# Substitutions in a minibinder against a Streptomyces oxidoreductase

The target was an SDR family NAD(P)-dependent oxidoreductase from Streptomyces.

Target sequence: MKLNGAIALVTGADHGIGRHIAAQLVTRGTKVYATSPRPESINIYGVQVLSMDIADSAAITAAAEAADDVNLLINHAGFEGGAPPGDTTSDAHFWGTLSMVRAFAPVLAKNGGGAIVNIASARSWLVPPGSSARAASTAVVRGMSDVLRQVLAGQGTRVTSVHMGTGDAGAKEPDAPQVSLADVAHAALNGIDADAFEVVVDEFTALLKTSLRRDPAR

Starting binder sequence: SDDDPADRPYLKGARKFLKTFRKVEKASMEGSPKDTFKYVKQLIELMFEFTDQEFKVGLKLFRKEPAK

All structures and binding effects described here were inferred by computation, and none was measured.

## Trial 1: V24W

V24W, in helix 1 of the binder, underperformed the starting design in silico. The valine had rested against target V140, whereas the tryptophan variant could not be placed reliably on the target. A large indole ring may not have fitted where a small aliphatic side chain did. The starting design remained the running best.

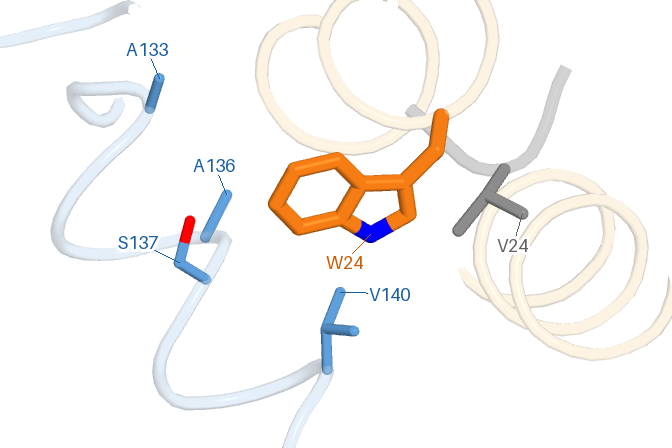
Binder V24W with target A133, A136, S137 and V140, showing the old side chain in gray, the new one in orange and the target's residues in blue. Throughout, dashed lines are the polar contacts of just the one model drawn; only those that persist from model to model count as bonds in the text.

## Trial 2: F37V

F37V, in helix 2, was computed to be about neutral and was not kept. The phenylalanine had lain across target D146, V147 and Q150, while the valine met target G143 instead. Elsewhere, binder S28 gained a hydrogen bond to the backbone of target L126, but binder E25 left target A136 and came near the like charge of target D91. Gains and losses may have offset each other.

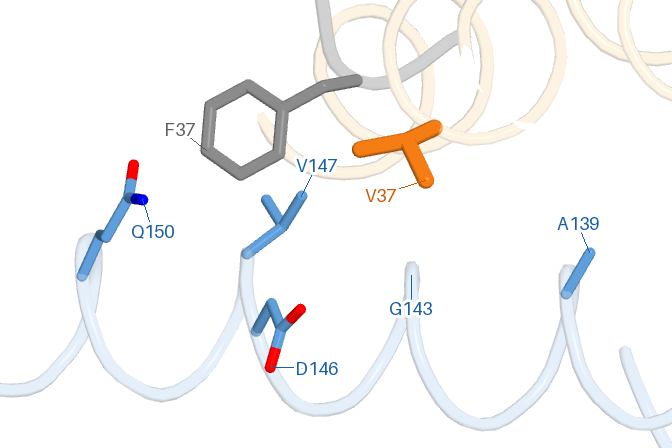
Binder F37V with target A139, G143, D146, V147 and Q150.

## Trial 3: V40T

The helix 2 substitution V40T outperformed the starting design in silico and became the running best. The valine had touched target V140 and V147. Threonine, similar in shape but with a hydroxyl replacing a methyl, retained only V147, and neighboring binder K41 gained contact with target Q150. These small differences did not clearly explain the improvement.

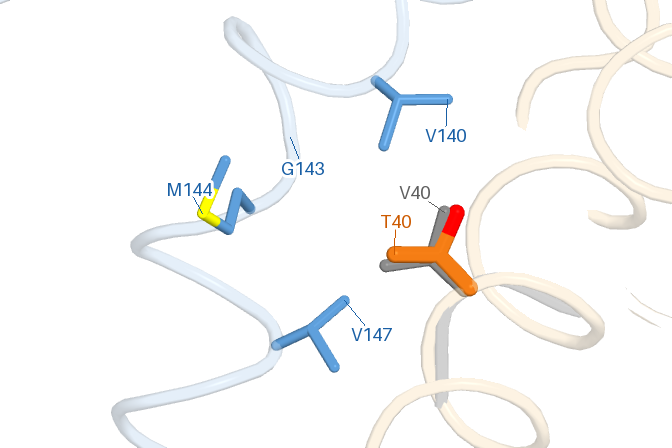
Binder V40T with target V140, G143, M144 and V147.

## Trial 4: P33K

Adding P33K to the running best made no appreciable computed difference. Neither proline nor lysine held a steady contact with the target from this helix 2 position, which probably explained why so different a side chain was tolerated. Binder T40 picked up contact with target V140, but the substitution was not carried forward.

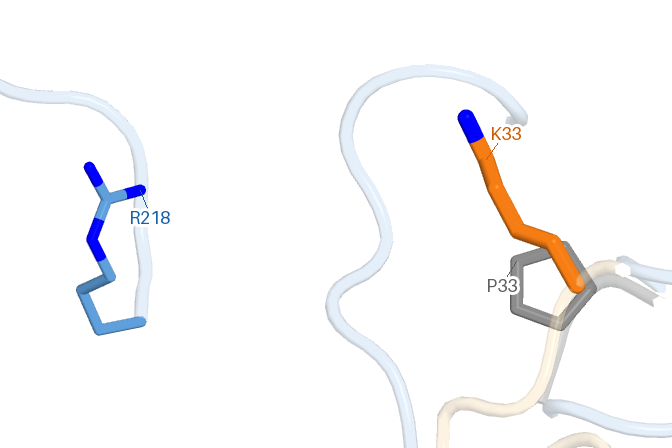
Binder P33K with target R218.

## Trial 5: L59Y

L59Y, in helix 3, came out level with the running best in silico and was set aside. Leucine and tyrosine both leaned on target W95, and binder E25 lost its contact with target A136. There appeared to be room for an aromatic ring here, but no advantage over an aliphatic side chain.

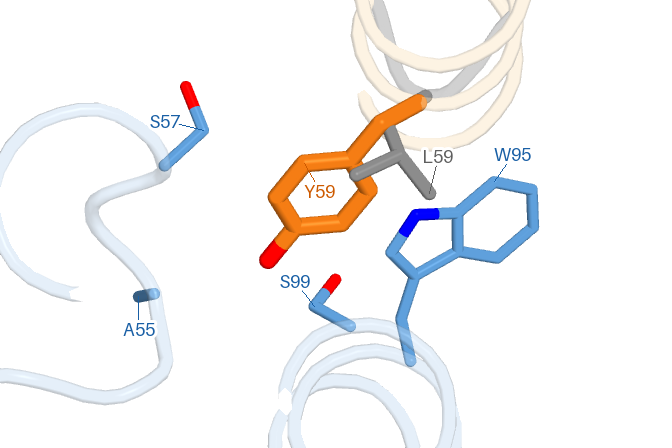
Binder L59Y with target A55, S57, W95 and S99.

## Trial 6: A67E

Near the end of helix 3, A67E was computed to be neither favorable nor unfavorable. The alanine had only grazed target A133. Glutamate lay against target R134 and formed a salt bridge with it, while binder R63 gained packing and a hydrogen bond at target A55, the latter to its backbone. Polar pairs near a chain end often barely repay the cost of shedding water and losing mobility, which may have been the case here. The running best kept A67.

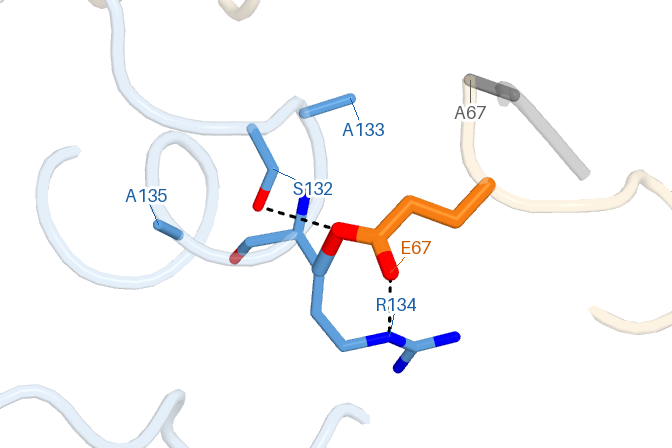
Binder A67E with target S132, A133, R134 and A135.

## Trial 7: P33E, F37I and D52Q

Together, P33E, F37I and D52Q underperformed the running best in silico by a wide margin, and all were dropped. In helix 2, binder P33 had made no lasting contact, and F37 had covered target D146, V147 and Q150. In helix 3, binder D52 had formed a salt bridge with target R102. The variant had no dependable bound arrangement, and this trial alone could not assign the loss to any one substitution.

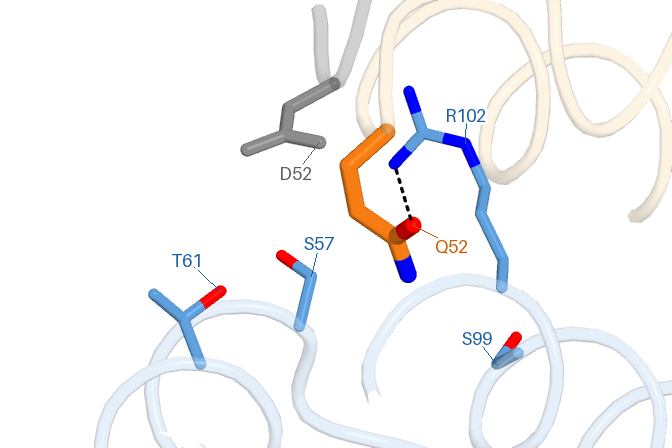
Binder D52Q with target S57, T61, S99 and R102.

## Trial 8: D52Q

D52Q alone was also computed to be strongly unfavorable and was rejected. Again the binder could not be positioned with confidence. Glutamine can form hydrogen bonds, but it is longer than aspartate and lacks the charge that had paired with target R102, so the salt bridge was probably an anchor. This substitution was enough to account for the preceding result, although that did not show P33E and F37I to be harmless.

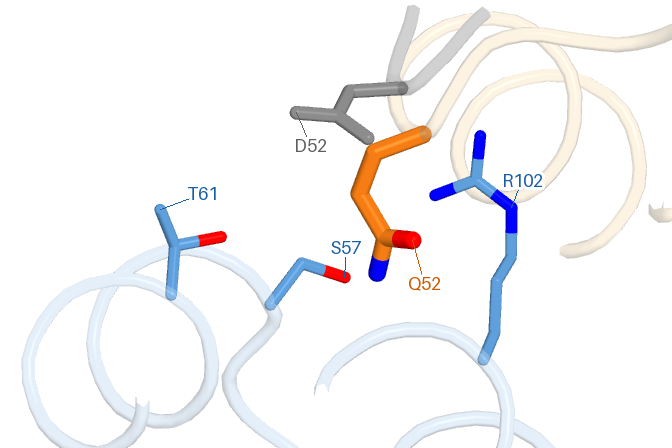
Binder D52Q, laid onto the earlier design's pose, with target S57, T61 and R102.

## Trial 9: F62V

With F62V in helix 3, the design far outperformed the running best in silico and replaced it, now carrying both V40T and F62V. Valine kept the contact that phenylalanine had made with target W95, and binder E25 lost its packing against target A136. A compact side chain may have let the helix settle more easily against the bulky tryptophan, but the contacts did not explain the size of the gain.

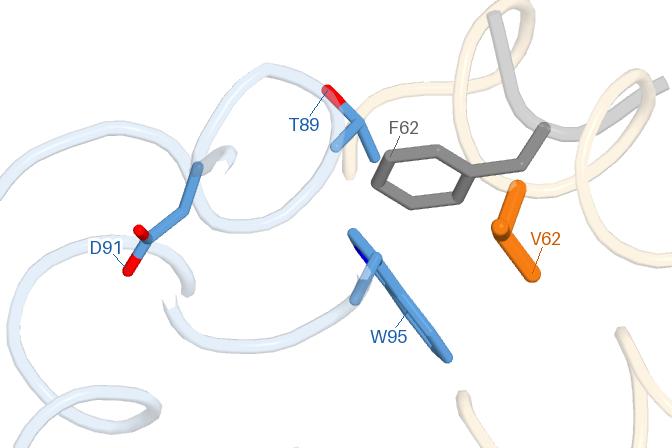
Binder F62V with target T89, D91 and W95.

## Trial 10: L59S

L59S was computed to be unfavorable against the new running best and was not retained. Serine still touched target W95, and binder R63 joined it there. Among other changes, binder F48 gained target L148 and binder I44 lost target L98. Since tyrosine had been tolerated at position 59, albeit before F62V, a plausible reading was that the small, polar serine offered too little nonpolar surface to the indole.

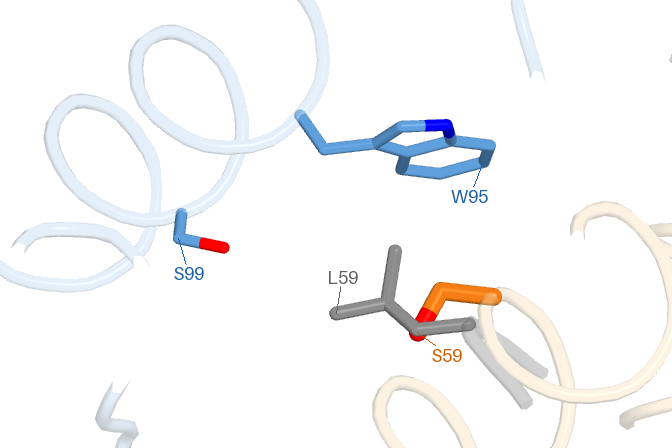
Binder L59S with target W95 and S99.

## Trial 11: F48T

At the end of helix 2, F48T underperformed severely in silico and was discarded. The phenylalanine had occupied a largely nonpolar patch formed by target V101, R102, A105, V151 and L152. With threonine, no trustworthy model of the complex emerged. Its short, partly polar side chain probably could not span the patch as the ring had.

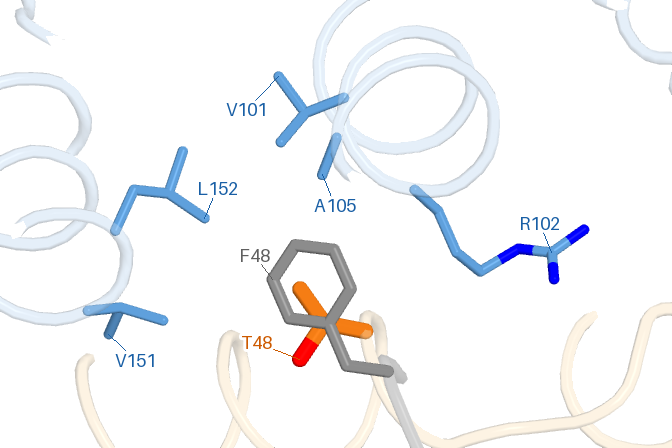
Binder F48T with target V101, R102, A105, V151 and L152.

## Trial 12: R63K

The helix 3 substitution R63K underperformed in silico, leaving the running best unchanged. Arginine had brushed target A55 and W95, whereas lysine made no persistent contact. Binder M29 also lost target A133, while binder E25 regained target A136. Because the positive charge was preserved, arginine's reach or flat guanidinium group may have mattered, though such light contacts were thin evidence.

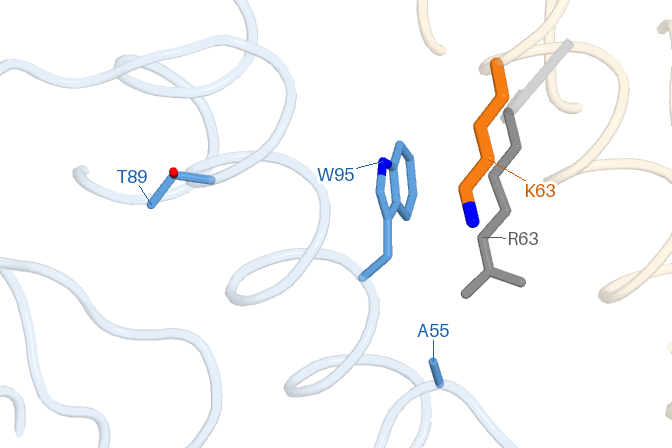
Binder R63K with target A55, T89 and W95.

## Trial 13: I44W

I44W, in helix 2, was computed to be highly unfavorable and was not adopted. Isoleucine had nestled among target L98, V147, L148 and V151. Tryptophan reached target V101 and M144 but gave up V151. The effects spread, with binder K41 losing a hydrogen bond to target Q150 and binder V24 trading target V140 for A136. The larger ring probably crowded a well-filled site and disturbed the surrounding fit.

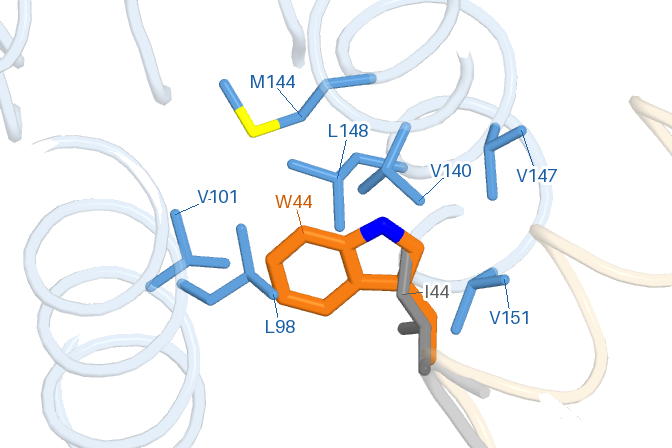
Binder I44W with target L98, V101, V140, M144, V147, L148 and V151.

## Trial 14: E25G, F55Y and R63K

The combination of E25G, F55Y and R63K roughly matched the running best in silico and was not carried forward. In helix 3, Y55 preserved the phenylalanine's packing against target S99 and R102 and added hydrogen bonding to S99, including its backbone. Binder K63 now met target W95, while G25 in helix 1 only skimmed the target, as the glutamate had. The binder shifted, and its F17 lost target W95. The other substitutions may have offset the cost seen for R63K alone, but their effects could not be separated.

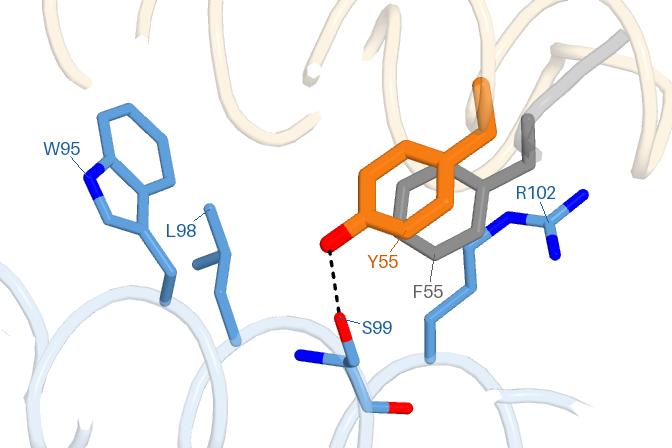
Binder F55Y with target W95, L98, S99 and R102.

## Trial 15: E25G, L59V and P66I

The combination of E25G, L59V and P66I was computed to be favorable and became the running best. In helix 3, I66 rested against target R134, where proline had made no stable contact, and V59 maintained the contact with target W95. Binder G25 lightly touched target S132, A135 and A136. The binder again shifted: its F21 moved from target W95 to A133, A136 and S137, and its V24 left target V140. The new contact at position 66 and the repositioned helix 1 were both plausible contributors, but no single substitution could be credited.

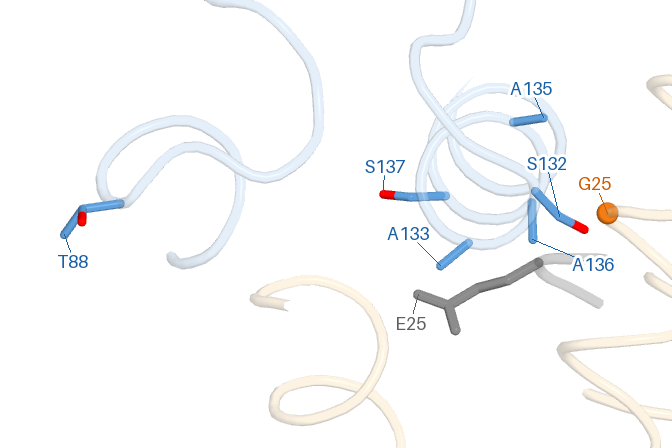
Binder E25G with target T88, S132, A133, A135, A136 and S137.

## Trial 16: F48R

F48R underperformed the running best in silico and was not kept. Arginine retained target V151 and L152 and formed a hydrogen bond with target Q155, but it gave up the phenylalanine's contacts with target V101, R102, A105 and L148. A new contact between binder E45 and target V151 did not make up the difference. As with threonine, the likely cost was poorer coverage of the nonpolar patch.

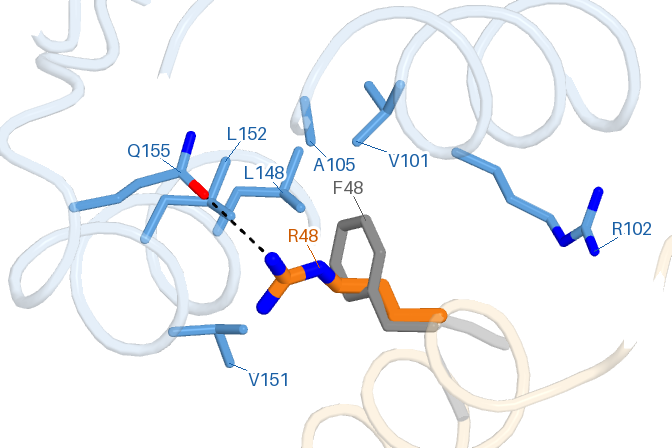
Binder F48R with target V101, R102, A105, L148, V151, L152 and Q155.

## The design with E25G, V40T, L59V, F62V and P66I

The overall best design came from trial 15. It far outperformed the starting design in silico, and its interface was predicted with confidence.

Final binder sequence: SDDDPADRPYLKGARKFLKTFRKVGKASMEGSPKDTFKYTKQLIELMFEFTDQEFKVGVKLVRKEIAK

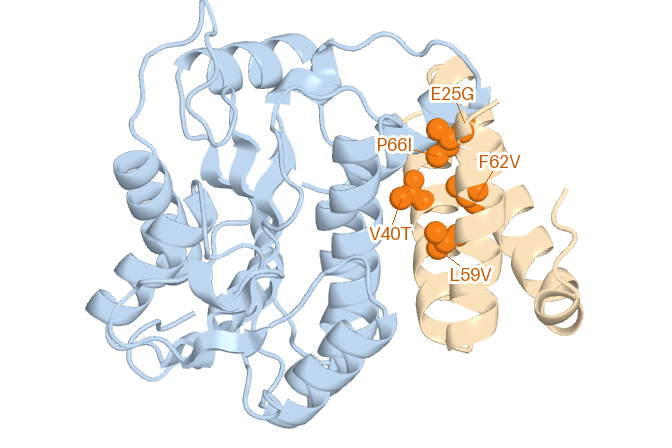
The whole final complex, with the target in pale blue, the binder in pale orange and the side chains that differ from the start as orange spheres.

## What the predictions favored

The predictions favored a close nonpolar fit along binder helix 2. That meant phenylalanine at position 48, spanning target V101, R102, A105, L148, V151 and L152, and a medium-sized aliphatic residue, isoleucine, at position 44. They also favored aspartate at position 52, paired with target R102. The same arginine was hydrogen-bonded by the backbone of binder M47, F50 and T51 and flanked by binder F55, making it a likely center of the interface.

Around target W95, the preferred binder residues were a compact valine at position 62, a side chain with some nonpolar surface at 59, and arginine at 63, which formed a salt bridge with target D91 in the final model. Threonine was preferred to valine at binder position 40, while G25, V59 and I66 were supported only as a set. Binder positions 33, 37 and 67 accepted the single substitutions tried without benefit.

The predictions argued against tryptophan at binder positions 24 and 44, polar or charged replacements for F48, a neutral amide in place of D52, serine at 59 and lysine alone at 63. Extra hydrogen bonds or salt bridges did not reliably improve predicted binding, so the priority was to preserve the nonpolar fit and the charge pairing with target R102.